Q: Which surface of the target, a GCN5-related N-acetyltransferase from Actinomycetes, does this 71-residue minibinder cover?

Target: MPGLVECSAGLFAEDGGTRDPAGINVNWPREHGPERFRQNLEVPERLTLVAEAEYQIVGHLTAVLSGASPMKPIATATLVSMYVTPERRREQIGARLVAGFMAWAKEQQAHRVDVTAYASNPDAIKFYERHGFAAKSVILEADL

Starting binder: SSSRFEERSFDVVDDRGREFRVTVFIDKKDPSVRLIKIASRPPGPAPPRRDDDPVLAELSPRTLRELLQLQ

Predicted starting complex, target first:
């Protein structure tokens, strides 16, 4: 999983690592990622997508389907993580990854998709809005 | 829409003997970048092997090894 682990490590360092450094272990992908990603490949409700160019993994997307339940009667596909290496970002690879996620979500018969982005990351929020996401709720935090 | 992407599938076995289905999505507008989905192999007959599909034959064994943790 070296290419997938490095995508995840890049995401952790660039996103949570800068936007919430106390709340994210930026070493988690290299320490635990190989086994977690291996386990996730066996879970039917989880999606693993990679983008490959010139025989290298240059981006990734992971997602999970939450089935309908009595409390939450619609199925939701959640975009959990996405990263494209900085060298390849102006090539619409993120848009292709999201398109692959949307196709998977439809195949899984999800009624809704969602994603969470840091409020301090307006570029990510704008990117997702261009792909049909809209704000529905917020998470508010306070330190103790 | 439906004509922009081509899709090809094949099955692989990882270093623990587990079977996965690999699906490759080729964007006709930029075929140099491929999307690759990996999931547990569903029940039923296998799709054609990648050696029989010229599009899939271009996938590097190194890329699959890195992605699936194959030796």
């Amino acid at each position: 999983m070296p290419g997938l682990v490095e995508c995840s490590a890049g995401l952790f360092a660039e996103d949570g690592g800068t936007r919430d450094p106390a709340g994210i272990n930026v070493n988690w992908p290299r320490e635990h990622g190989p086994e977690r990603f291996r386990q996730n490949l066996e879970v039917p409700e989880r999606l693993t997508l990679v983008a490959e160019a010139e025989y290298q993994i240059v981006g990734h997307l992971t997602a999970v389907l939450s089935g309908a339940s009595p409390m939450k009667p619609i199925a939701t596909a959640t975009l959990v993580s996405m990263y494209v290496t900085p060298e390849r970002r102006r090539e619409q690879i993120g848009a292709r990854l999201v398109a692959g996620f949307m196709a998977w979500a439809k195949e899984q018969q999800a009624h809704r998709v969602d994603v969470t982005a840091y409020a301090s990351n307006p570029d990510a929020i704008k990117f997702y809005e261009r792909h049909g996401f809209a704000a529905k709720s917020v998470i508010l935090e306070a330190d103790l | 829409s439906s004509s922009r992407f081509e899709e090809r599938s094949f099955d692989v076995v990882d270093d623990r003997g587990r079977e996965f289905r690999v699906t490759v999505f080729i964007d006709k507008k930029d075929p140099s970048v491929r999307l690759i989905k990996i999931a547990s192999r569903p029940p039923g007959p296998a799709p054609p092997r990648r050696d029989d599909d010229p599009v899939l034959a271009e996938l590097s064994p190194r890329t699959l090894r890195e992605l699936l943790q194959l030796q």

A: It covers an exposed strand edge and the neighbouring helices. The binder's third strand pairs with the target's backbone at Thr48, Val50 and Glu52. Nearby, the target offers hydrophobic Leu41, Ile93 and Leu97 among charged residues such as Arg38, Glu42 and Arg96. All structures and binding effects here are computed, not measured.

Q: What does Ile36Val+Glu58Asp do to the binder?

A: The predicted effect is neutral. Val36 keeps the backbone hydrogen bonding and side-chain contact with target Val50 but no longer reaches Glu52. In the binder's first helix, Asp58 gains a hydrogen bond to target Tyr55. The parent sequence, meaning the best design so far, stays the same.

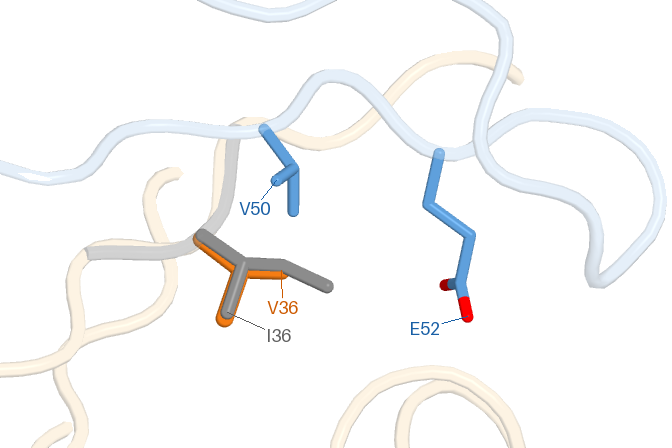
Ile36Val near target Val50 and Glu52, with the old side chain gray, the new one orange and target residues blue. Only one of the repeated predictions is pictured each time, with dashes for its possible hydrogen bonds; the discussion ignores those that don't recur across predictions.

Q: And Arg34His, on the pairing strand?

A: Predicted binding is about the same. Histidine preserves the backbone pairing with target Glu52 and replaces arginine's salt bridge with a hydrogen bond, which apparently suffices in this background. The mutation is not kept.

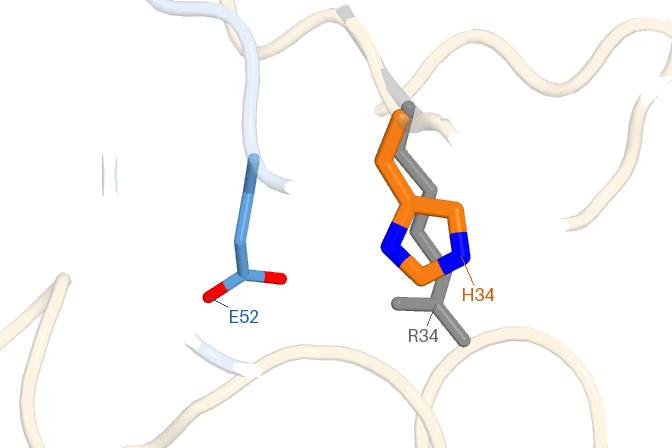
Arg34His beside target Glu52.

Q: What about Gln69Glu, in the binder's tail?

A: This is also predicted to be neutral, and is left behind. Gln69 touches target Met1 and hydrogen-bonds to Arg38, whereas Glu69 only grazes Arg38 despite their opposite charges. Elsewhere, binder Asp27 and Asp30 lose their salt bridges to target Arg96.

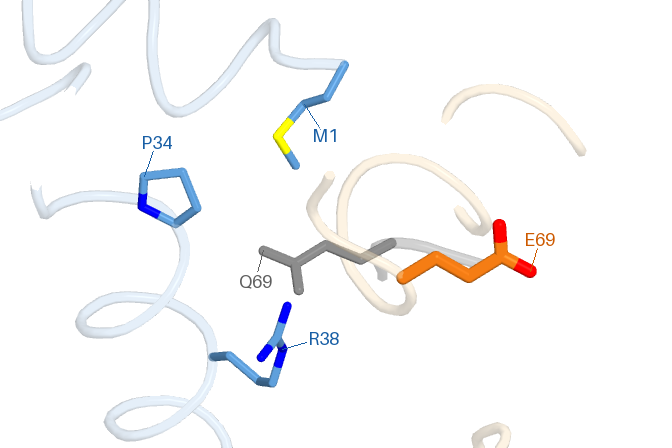
Gln69Glu with target Met1, Pro34 and Arg38.

Q: How does Val33Ile+Lys37Gln fare?

A: The prediction shows no real change, so the parent sequence stands. Ile33, in the loop before the pairing strand, stays against target Ile93 and also reaches Arg96. Gln37 retains target Leu47 but gives up lysine's Leu49 contact and salt bridge to Glu107. Gains and losses may be cancelling.

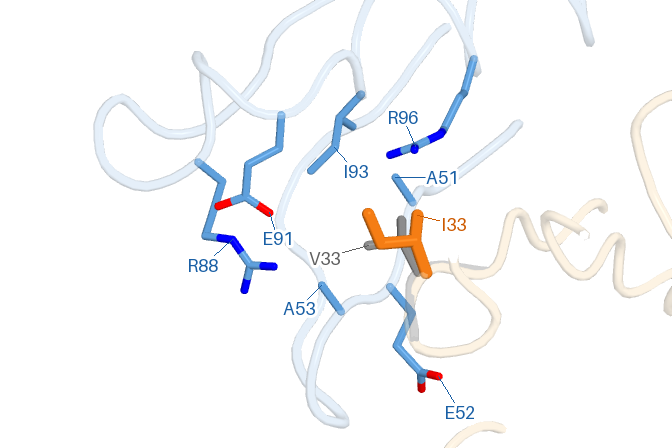
Val33Ile among target residues including Arg88, Ile93 and Arg96.

Q: What happens with Phe20Tyr+Leu35Lys+Leu67Phe?

A: The predicted effect is strongly negative, and the mutant is dropped. It cannot be placed reliably on the target, so its contacts are unknown. In the parent sequence, Phe20 lies against target Leu41 and Glu42, Leu35 against Ala51, Arg96 and Leu97, and Leu67 against Val50 and Ile57. Putting lysine into a largely hydrophobic site beside an arginine is a plausible cause, but any of the three mutations could contribute.

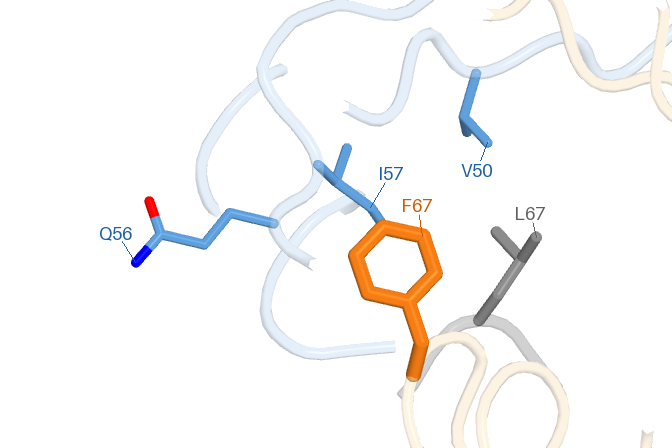
Leu67Phe, overlaid on the earlier design's pose, with target Val50, Gln56 and Ile57.

Q: And Leu35Ile alone?

A: Here the predicted effect is positive, and the mutant becomes the parent sequence. Ile35 meets the same target residues, Ala51, Arg96 and Leu97, while binder Asp27 loses its salt bridge to Arg96, so the contacts do not explain the gain. Isoleucine branches at its beta carbon and generally favors strands, which may steady the pairing while keeping the site hydrophobic.

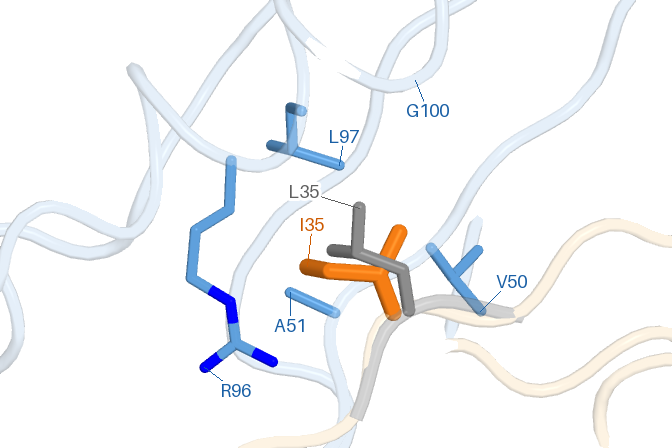
Leu35Ile with target Val50, Ala51, Arg96, Leu97 and Gly100.

Q: What comes of Asp30Ala+Ser40Asn?

A: It is neutral in the prediction and is not carried forward. Ala30 gives up a salt bridge and a backbone hydrogen bond to target Arg96, but also removes a negative charge near Glu91. At the end of the pairing strand, Asn40 trades serine's backbone bonding with target Leu41 for contact with Glu42. Binder Phe25 gains a backbone hydrogen bond to Arg96, perhaps compensating.

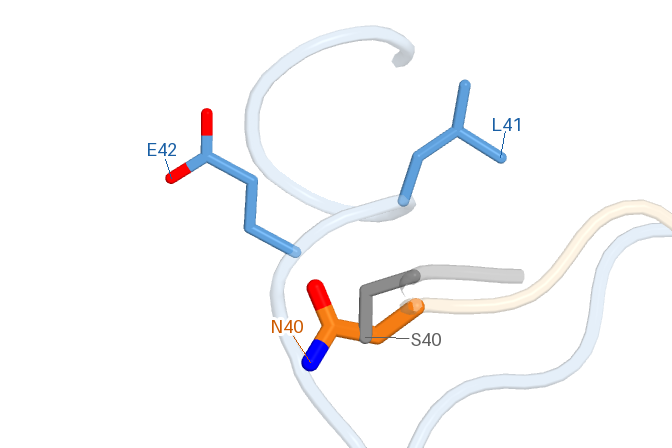
Ser40Asn beside target Leu41 and Glu42.

Q: What about Asp30Glu+Val33Arg+Leu70Gln?

A: This mutant has a negative predicted effect and is set aside. Glu30 loses hold of target Arg96, and Gln70 loses leucine's contact with target Phe37. Arg33 forms a salt bridge to target Glu91, but leaves Ile93 and sits near the like-charged Arg88. Lost hydrophobic contact may outweigh the new bridge, though no single mutation can be blamed.

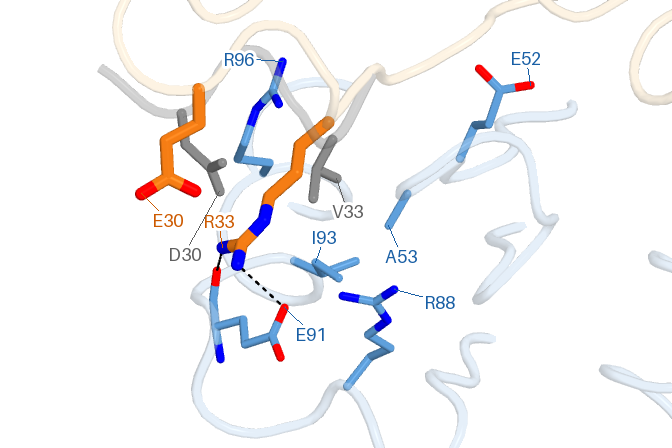
Val33Arg and Asp30Glu near target residues including Arg88, Glu91, Ile93 and Arg96.

Q: How does Ile26Leu+Ile36Leu+Arg62Tyr compare?

A: Its predicted effect is positive, and all three mutations enter the parent sequence. Leu26, in the second strand, only brushes target Arg96, as isoleucine does. Leu36 keeps the pairing and packing with target Val50 but drops the Glu52 contact. Tyr62, in a loop, has no lasting partner on the target, whereas arginine skims Tyr55. These contacts neither account for the gain nor single out a mutation.

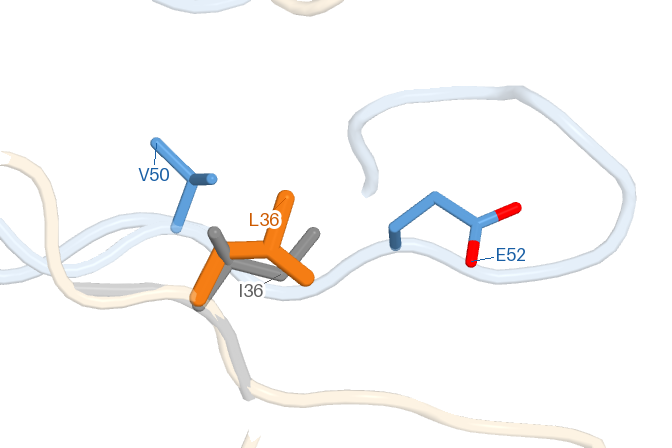
Ile36Leu beside target Val50 and Glu52.

Q: What does Arg34Gln do?

A: The effect on predicted binding is negative, so Arg34 stays. Glutamine maintains the backbone pairing with target Glu52 but makes neither arginine's salt bridge nor the hydrogen bond seen with histidine. Losing that side-chain link is the likely cost, even though binder Asp14 and Asp15 gain salt bridges to target Arg38.

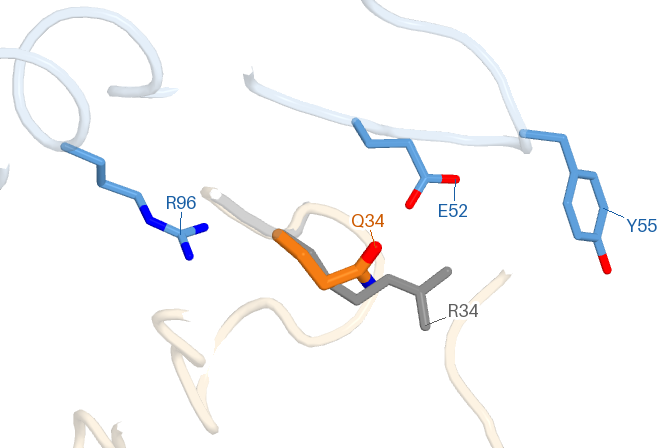
Arg34Gln with target Glu52, Tyr55 and Arg96.

Q: And Asp27Ala+Gln71His?

A: The two together are predicted to be neutral, and neither is kept. Position 27, in the second strand, is by now only in slight contact with target Arg96, whether aspartate or alanine. At the binder's very end, His71 gains a backbone hydrogen bond to target Arg38, where glutamine has no stable contact, without evident benefit.

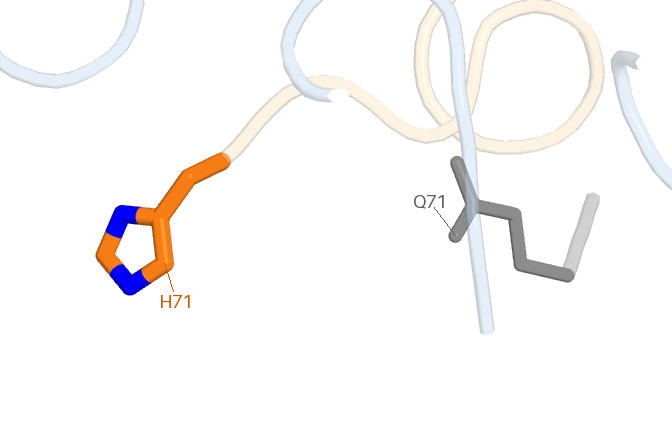
Gln71His, with the old binder overlaid on the new pose and no target residue near enough to draw.

Q: What is the result of Arg16Trp+Ala39Gln?

A: A positive effect is predicted, making this the new parent sequence. The binder's loop residue Arg16 puts a positive charge close to target Arg38. Trp16 removes that repulsion and rests against the arginine, a partner that aromatic rings generally suit. Gln39, on the pairing strand, has only marginal contact with target Leu41, like alanine. Tryptophan is thus the likelier contributor, but no mutant separates the two.

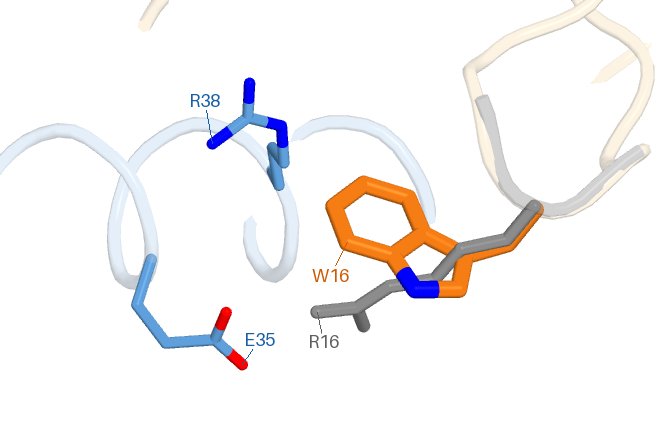
Arg16Trp near target Glu35 and Arg38.

Q: What about Val33Thr?

A: The prediction is negative, and valine stays. Threonine has nearly the same shape and keeps both the contact with target Ile93 and the backbone hydrogen bond to Arg96, even adding a hydrogen bond to Arg88. A hydroxyl is probably a poorer neighbour for Ile93 than the methyl it replaces.

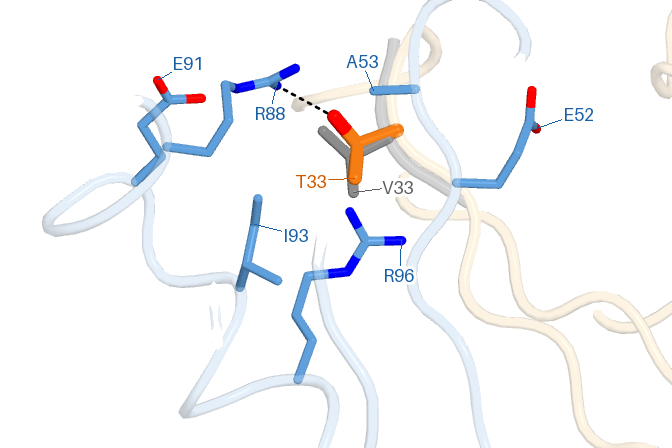
Val33Thr among target residues including Arg88, Ile93 and Arg96.

Q: And Val33Asp?

A: The predicted effect is negative by a large margin, so it too is dropped. Aspartate forms a salt bridge with target Arg88 and touches Ala53, but loses Ile93 and the backbone hydrogen bond to Arg96. Alongside the threonine, arginine and isoleucine mutants, this suggests that hydrophobic contact is worth more here than a new polar bond.

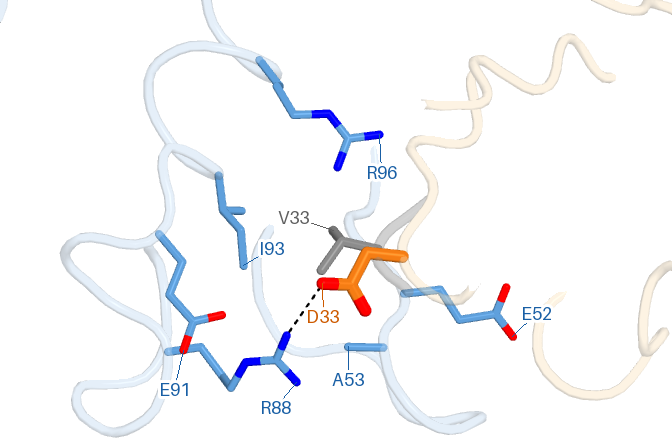
Val33Asp among target residues including Ala53, Arg88 and Ile93.

Q: How does Arg34His do in the current parent sequence?

A: This time its predicted effect is negative, and Arg34 is retained. Histidine again swaps the salt bridge to target Glu52 for a hydrogen bond, and now binder Glu58 also loses a hydrogen bond to target Tyr55. That may explain the difference from the earlier neutral result, though it is uncertain. A mutation tolerated in one background need not be tolerated in another.

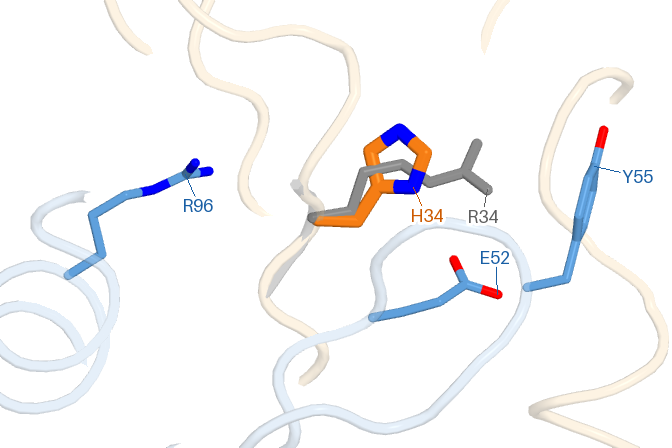
Arg34His with target Glu52, Tyr55 and Arg96.

Q: What does Glu58Trp do?

A: It has a negative effect on computed binding and is not adopted. Tryptophan lies against target Glu52 and Tyr55 but forfeits glutamate's hydrogen bond to Tyr55. Farther away, binder Arg18 and Phe20 lose their packing against target Glu42, so the bulky ring may shift the binder's seating.

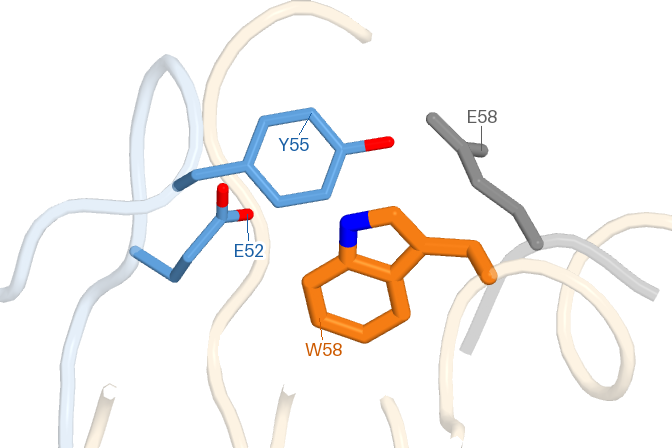
Glu58Trp beside target Glu52 and Tyr55.

Q: Which design is best overall?

A: The one carrying Arg16Trp+Ile26Leu+Leu35Ile+Ile36Leu+Ala39Gln+Arg62Tyr. It is predicted to bind far better than the starting binder, and its interface is modelled with confidence.

Final binder: SSSRFEERSFDVVDDWGREFRVTVFLDKKDPSVRILKIQSRPPGPAPPRRDDDPVLAELSPYTLRELLQLQ

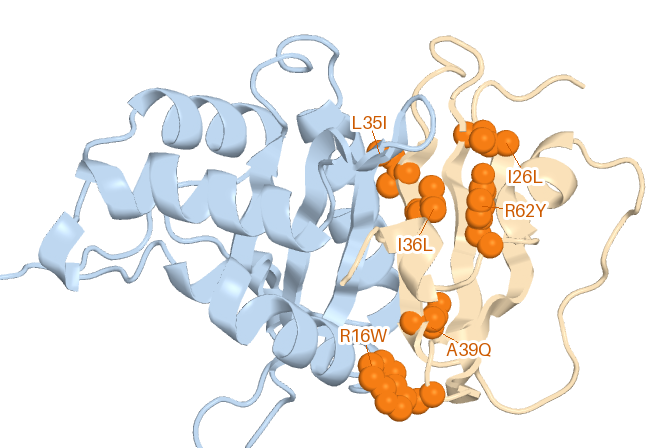
The whole final complex, with the target pale blue, the binder pale orange and side chains that differ from the start as orange spheres.

Q: What does this target want from a binder?

A: The predictions favor a strand whose backbone pairs with the target through binder positions 34, 36 and 38, with hydrophobic side chains along and beside it. These are valine or perhaps isoleucine at 33 against target Ile93, isoleucine at 35 against Ala51 and Leu97, and an aliphatic residue at 36 against Val50. Binder Phe20 and Ile38 cover target Leu41, though neither is varied alone.

Around that core, they favor arginine at binder position 34 for target Glu52 and an acidic hydrogen-bond acceptor at 58 for Tyr55. They probably also favor tryptophan over a positive charge at 16, beside target Arg38.

They disfavor polar or charged residues at binder position 33, glutamine or, in the later background, histidine at 34, tryptophan at 58 and possibly lysine at 35. An added salt bridge does not make up for lost hydrophobic contact in these models.